# Mutating a nanobody against a GxxExxY protein

The target is a GxxExxY protein from Bacteroidota, possibly just one domain of it.

Target sequence: MKTENKIQYLTYLDVRIYDQHLMLIEAKGYSEHERPGVPKLVPAHQIGHRSKERILELDFINQPVGDSKKEKVTFDIKIVIDLGKLPDNLMGVKVIAEENADIILI

Starting nanobody: DVQLVESGGGLVQPGGSLRLSCAYSGSISSRQIMDWYRQAPGKERELVAGISRNSRTGADSTNYADSVKGRFTISRDSAKNTVYLQMNSLKPEDTAVYYCNALVLSPRDTYNYWGQGTQVTVSS

In silico complex, binder last:
Amino acid sequence: MKTENKIQYLTYLDVRIYDQHLMLIEAKGYSEHERPGVPKLVPAHQIGHRSKERILELDFINQPVGDSKKEKVTFDIKIVIDLGKLPDNLMGVKVIAEENADIILI
Amino acid sequence: DVQLVESGGGLVQPGGSLRLSCAYSGSISSRQIMDWYRQAPGKERELVAGISRNSRTGADSTNYADSVKGRFTISRDSAKNTVYLQMNSLKPEDTAVYYCNALVLSPRDTYNYWGQGTQVTVSS
Repeated sequence: MKTENKIQYLTYLDVRIYDQHLMLIEAKGYSEHERPGVPKLVPAHQIGHRSKERILELDFINQPVGDSKKEKVTFDIKIVIDLGKLPDNLMGVKVIAEENADIILI
Repeated sequence: DVQLVESGGGLVQPGGSLRLSCAYSGSISSRQIMDWYRQAPGKERELVAGISRNSRTGADSTNYADSVKGRFTISRDSAKNTVYLQMNSLKPEDTAVYYCNALVLSPRDTYNYWGQGTQVTVSS
């Protein structure tokens, strides 16, 4: 059984623009009582529907792998997004964990 | 609370220039986007230009609507708590009420503040 759970705490966020083409996002966090899994950053809203969006909002989630017992788990993810696939008016990225969030303006 | 007051609008001939100012009161956090919007009669309000401060470098980041690129320049004077829109090579289609907007960002909330607007009319 797979369930997606918001990671409890965001502890690090960095967002960079590379060569006018790419957005690099690095996020780190932890959950006190969670199954190990694959961290992901997923849009909180449908991006194409909100083409005039100023801030890209991403949920920081864990996709558990297997039936491991819950424990304290740390997460580290780095993703690259083609800027051409994002709304033209973005000026920042917000990453949302269960208990906190952070915002980087680009 | 943030208050925004626009000024600098007026009547100008095609090809002319105007500089709009947006004075803001209060202490705005470093996490905000300052925008100029405009609304012509019978049309929807549209983004014209925006300015924010890059979180990594502290430098200004700007963007522009395609219809104004190369003609309009947004800038900020933080010492004067003022954002400017320099409008050059004005055209009749630039006629609108221009609004200053502050989008103030926090982890829990996003706040929108609007000025009352300043009229720009481009006419022979």

The target's site combines a helical stretch around Arg54, strands bearing Asp14, Lys94 and Ile103, a loop around Met91, and the terminal Ile106. Numbering is sequential along each chain, without an antibody scheme.

Every structure and binding outcome here is computed, and nothing is measured. Each step mutates the parent sequence, meaning the best nanobody so far.

## Step 1

Assume S30I/R56A/S106Y is introduced. Is binding predicted to drop?

Prediction: Yes, sharply, with no reliable pose. In the parent, CDR2 Arg56 forms a salt bridge with target Asp14, while binder Ser30 and Ser106 only graze the target. Losing the bridge or adding bulk could be responsible.

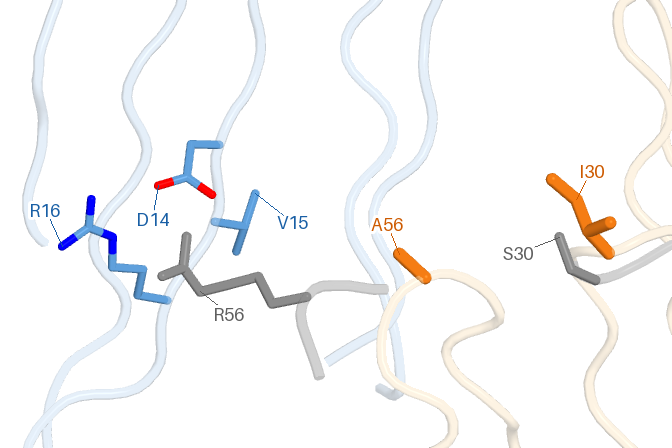
R56A and S30I overlaid on the parent's pose near target Asp14, Val15 and Arg16, with old side chains gray, new ones orange and target residues blue. These views use one predicted model apiece and draw its polar contacts as dashes; the text goes by what most predictions agree on, which may be fewer bonds.

## Step 2

How does binding shift, if at all, with R31W?

Prediction: It shifts far downward. CDR1 Arg31 pairs with target Asp102, whereas the tryptophan variant finds no convincing placement. A broad, rigid ring probably fits poorly here.

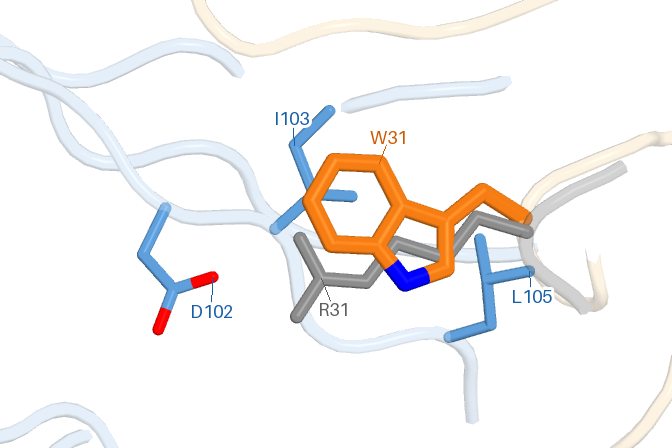
R31W with target Asp102, Ile103 and Leu105.

## Step 3

Does R31K leave affinity unchanged?

Prediction: No, it increases. Binder Lys31 keeps the salt bridge to target Asp102, adds a hydrogen bond to the target's Ile103 backbone and packs against its Leu105. The slimmer side chain seems to suit this strand. R31K is carried forward.

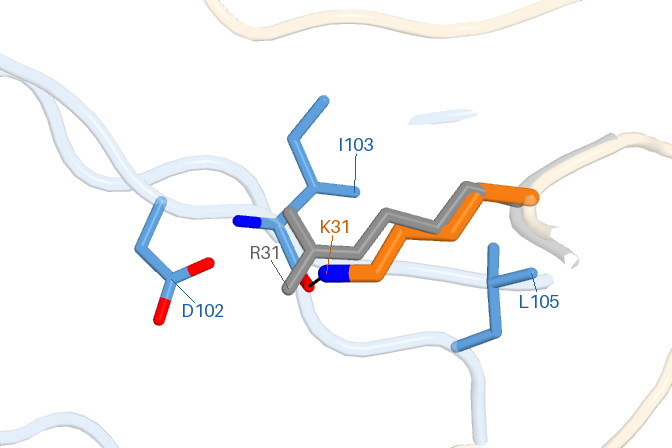
R31K with target Asp102, Ile103 and Leu105.

## Step 4

Is L103D an improvement or a regression?

Prediction: Neither; it performs on par. CDR3 position 103 trades packing on target Arg54 for a salt bridge with target Lys52, and binder Leu47 also leaves that arginine. Gains and losses may cancel, and the parent stays.

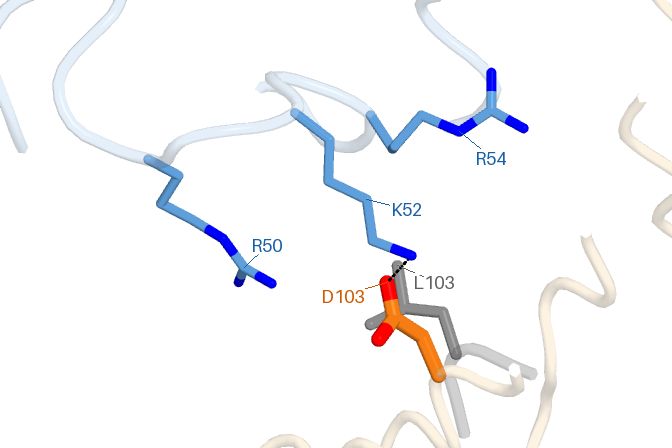
L103D with target Arg50, Lys52 and Arg54.

## Step 5

Suppose S30N/S55D/R108K is introduced. Is binding predicted to drop?

Prediction: No, it rises, though the contacts do not show why. CDR2 Asp55, like the serine, packs on target Ile104 and Leu105 and hydrogen-bonds to the latter's backbone. Binder positions 30 and 108 make no lasting contact before or after, and binder Lys31 even loses its salt bridge. All three mutations are kept.

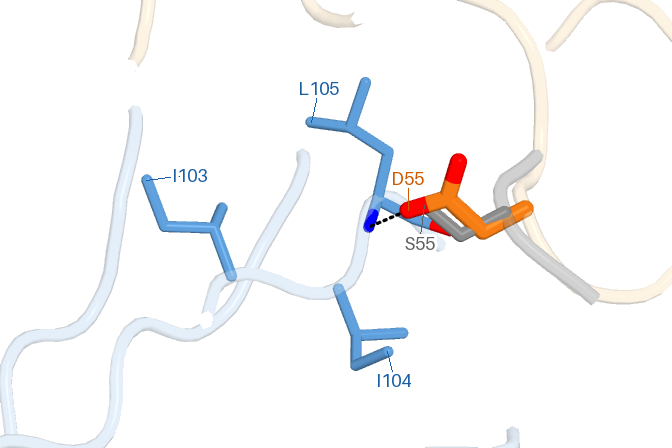
S55D with target Ile103, Ile104 and Leu105.

## Step 6

Which way, if any, does N112D move binding?

Prediction: Upward. CDR3 Asn112 has no stable partner, but aspartate forms a salt bridge with target Arg50. Binder Tyr37 and Asn101 also gain hydrogen bonds to that arginine, suggesting that the new negative charge holds it within their reach. N112D joins the parent sequence.

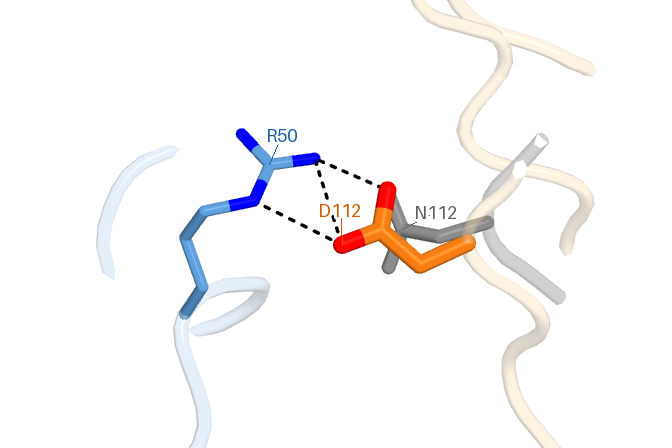
N112D with target Arg50.

## Step 7

Does P107R leave affinity intact?

Prediction: No, it drops. CDR3 Pro107 packs on target Ala101 and hydrogen-bonds through its backbone to target Lys94; arginine only brushes them. Binder Ser106 loses its own backbone bond to that lysine, although binder Asn63 gains a bond to target Arg54. Proline's rigidity probably keeps the loop positioned.

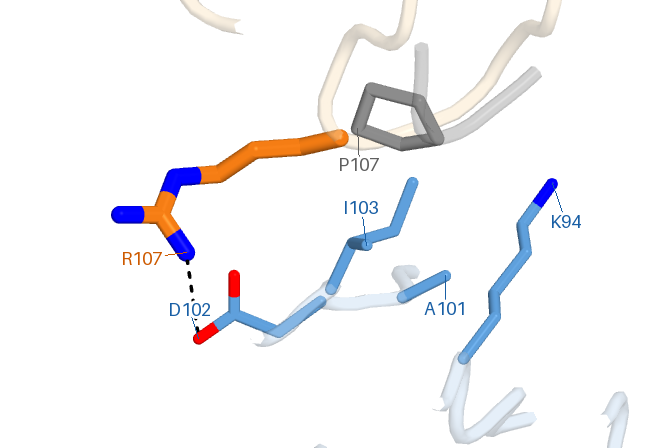
P107R with target Lys94, Ala101, Asp102 and Ile103.

## Step 8

Is S52G a gain or a setback relative to the parent sequence?

Prediction: A setback. CDR2 Ser52 rests against target Met91, which glycine hardly reaches, and binder Ser106 loses its bond to target Lys94. Even a small side chain appears useful for filling this space or steadying the loop.

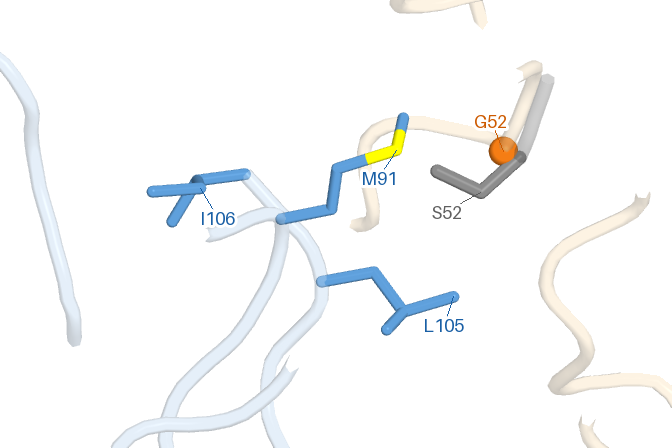
S52G with target Met91, Leu105 and Ile106.

## Step 9

Assume N54R/R56Q is introduced. Is binding predicted to drop?

Prediction: No, it stays about level. CDR2 position 54 still packs on target Ile106. Binder Gln56 replaces the salt bridge with hydrogen bonds to target Asp14 and the target's Val15 backbone, and removes a positive charge beside target Arg16. Binder Ile33 loses contact with target Ile55. These changes may balance, and the parent stays.

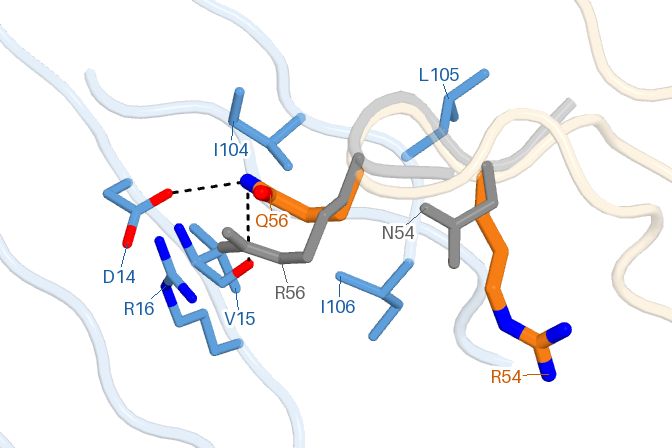
R56Q and N54R with target Asp14, Val15, Arg16 and Ile106.

## Step 10

How does binding respond to G50P/T110I/D112N?

Prediction: It falls steeply, leaving no dependable pose. Binder Gly50 and Thr110 have only glancing contacts in the parent, while Asp112 supplies the salt bridge to target Arg50. Undoing step 6 probably hurts, but proline could also distort the binder's backbone.

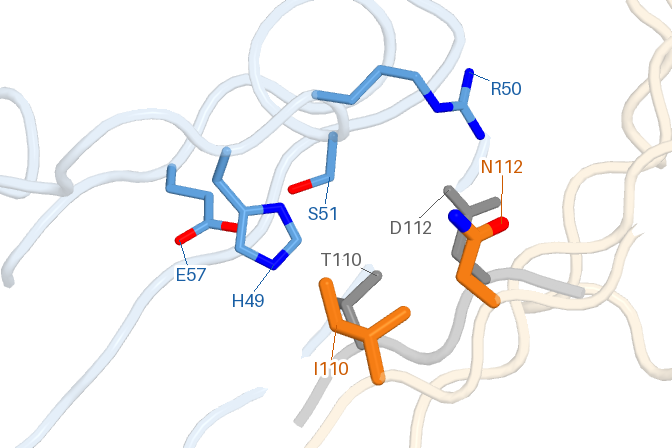
T110I and D112N overlaid on the parent's pose near target His49, Arg50, Ser51 and Glu57.

## Step 11

Does K31R preserve affinity?

Prediction: No, it drops. Binder Arg31 keeps lysine's contacts with target Ile103 but loses the packing on target Leu105, which the binder's own Leu105 now touches. Binder Ser106 also loses its bond to target Lys94. As in step 3, shape seems to distinguish two equally charged residues.

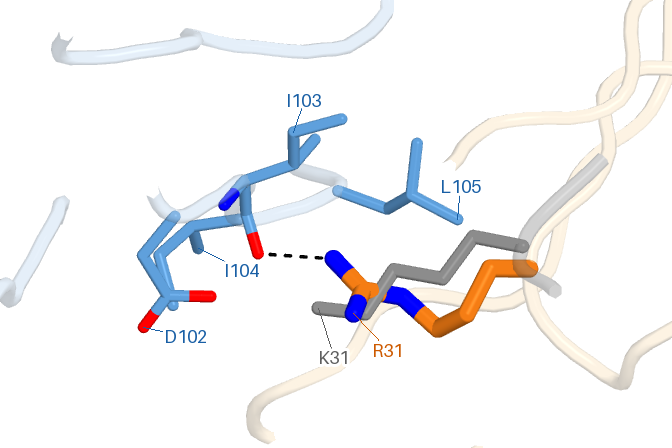
K31R with target Asp102, Ile103, Ile104 and Leu105.

## Step 12

Is I33N/R56Q an improvement or a regression?

Prediction: A large regression, with no trustworthy pose. CDR1 Ile33 packs against target Arg54, Ile55 and Met91, a largely nonpolar contact that asparagine would suit poorly. R56Q is tolerated alongside N54R in step 9, making I33N the likelier cause, though it is not tested alone.

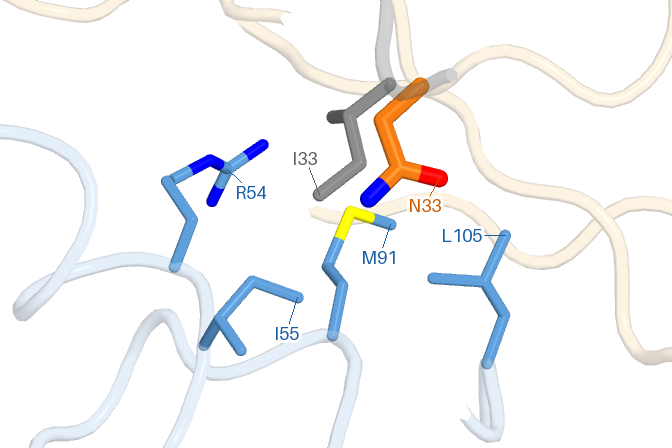
I33N overlaid on the parent's pose near target Arg54, Ile55, Met91 and Leu105.

## Step 13

Suppose N101T is introduced. Is binding predicted to drop?

Prediction: No, it stays about level. Threonine at CDR3 position 101 takes over asparagine's hydrogen bond to target Arg50, while binder Ser52 loses its packing on target Met91. The parent stays.

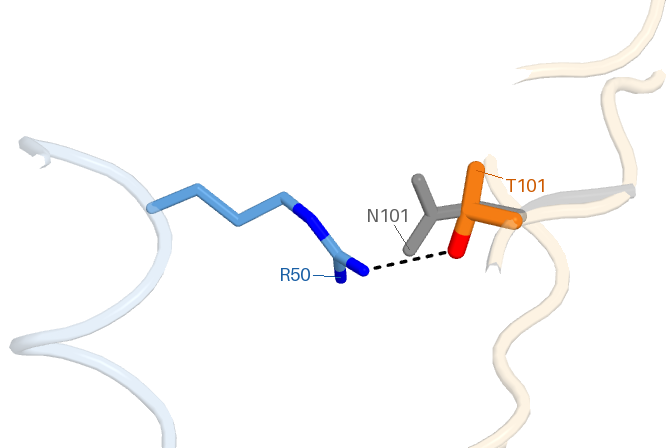
N101T with target Arg50.

## Step 14

How does binding shift, if at all, with Q32V/N101T?

Prediction: It shifts upward. Binder Thr101 again bonds to target Arg50, and framework Asn63 gains a hydrogen bond to target Arg54. Since N101T alone is neutral, Q32V or the pairing appears responsible. The effect may be indirect, as CDR1 position 32 only skims target Leu105 either way. Both mutations are kept.

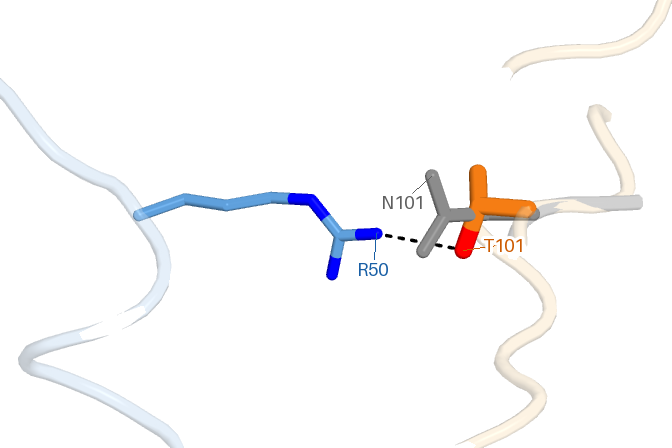
N101T with target Arg50.

## Step 15

Does N54W/T101D/L103Y leave affinity intact?

Prediction: No, it drops sharply. Binder Trp54 still packs on target Ile106, but binder Asp101 loses the bond to target Arg50. Binder Tyr103 retains only target Arg54 from leucine's contacts with target Arg50, Ser51 and Arg54. Binder Asp112 and Trp114 also stop packing on that Arg50. Disruption around it seems likely, though no single mutation can be blamed.

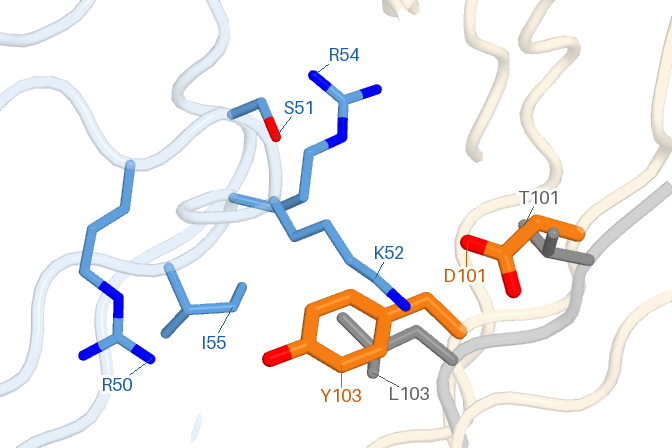
L103Y and T101D with target Arg50, Ser51, Lys52 and Arg54.

## Step 16

Is I33D/S106V a gain or a setback?

Prediction: A large setback, without a reliable pose. In the parent, binder Ile33 packs on target Arg54, Ile55, Met91 and Leu105, and binder Ser106 bonds through its backbone to target Lys94. Burying a charge at position 33 is plausibly costly, echoing step 12, but valine may contribute.

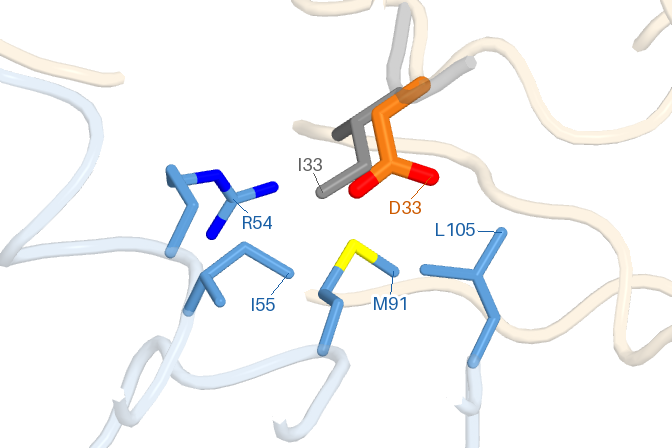
I33D overlaid on the parent's pose near target Arg54, Ile55, Met91 and Leu105.

## Step 17

Assume T101A is introduced. Is binding predicted to drop?

Prediction: No, it stays about level. Alanine cannot make binder Thr101's hydrogen bond and scarcely contacts target Arg50, so that bond appears dispensable. The parent stays.

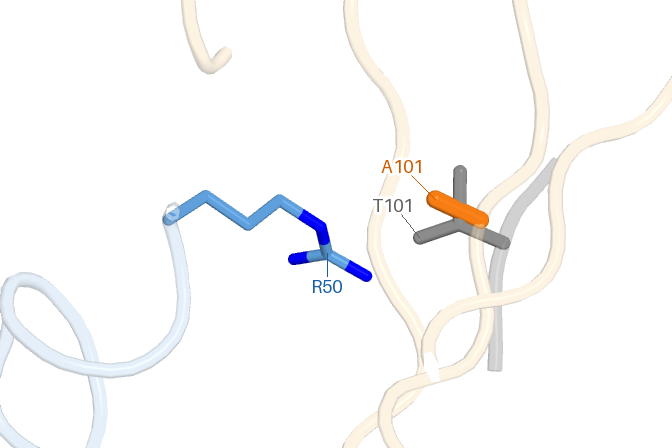
T101A with target Arg50.

## What this target wants from a binder

The best design comes from step 14 and carries S30N/R31K/Q32V/S55D/R108K/N112D/N101T. It is predicted to bind far better than the start, through a confidently modelled interface.

Final sequence: DVQLVESGGGLVQPGGSLRLSCAYSGSISNKVIMDWYRQAPGKERELVAGISRNDRTGADSTNYADSVKGRFTISRDSAKNTVYLQMNSLKPEDTAVYYCTALVLSPKDTYDYWGQGTQVTVSS

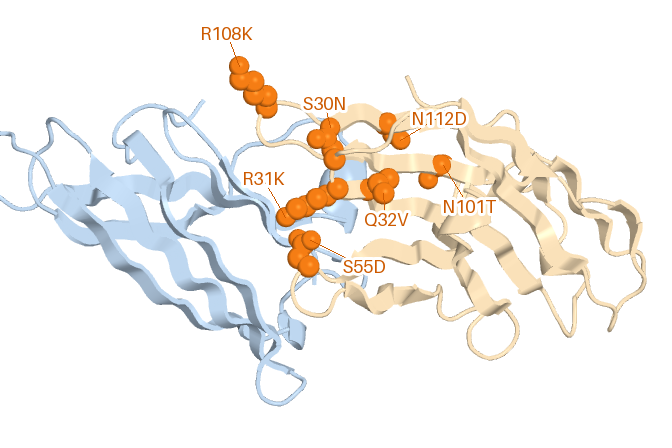
The final complex, with the target pale blue, the binder pale orange and side chains that differ from the start as orange spheres.

The predictions favor negative charge facing the target's helical arginines: binder Asp112 pairs with target Arg50, and binder Asp35 with both target Arg50 and Arg54. Binder Tyr37, Leu103 and Trp114 pack around the first arginine, while position 101 tolerates asparagine, threonine or alanine.

They also favor nonpolar Ile33 and small Ser52 on the binder against target Met91, slender Lys31 along the target's Ile103 strand, and Pro107 holding CDR3 beside target Lys94. Binder position 55 grips the target's Leu105 backbone, and position 56 can meet target Asp14 with arginine or, alongside N54R, glutamine.

On the binder, the predictions argue against tryptophan or arginine at 31, glycine at 52 and arginine at 107. Polar residues at 33 also look unfavorable, although that evidence comes only from combined mutations.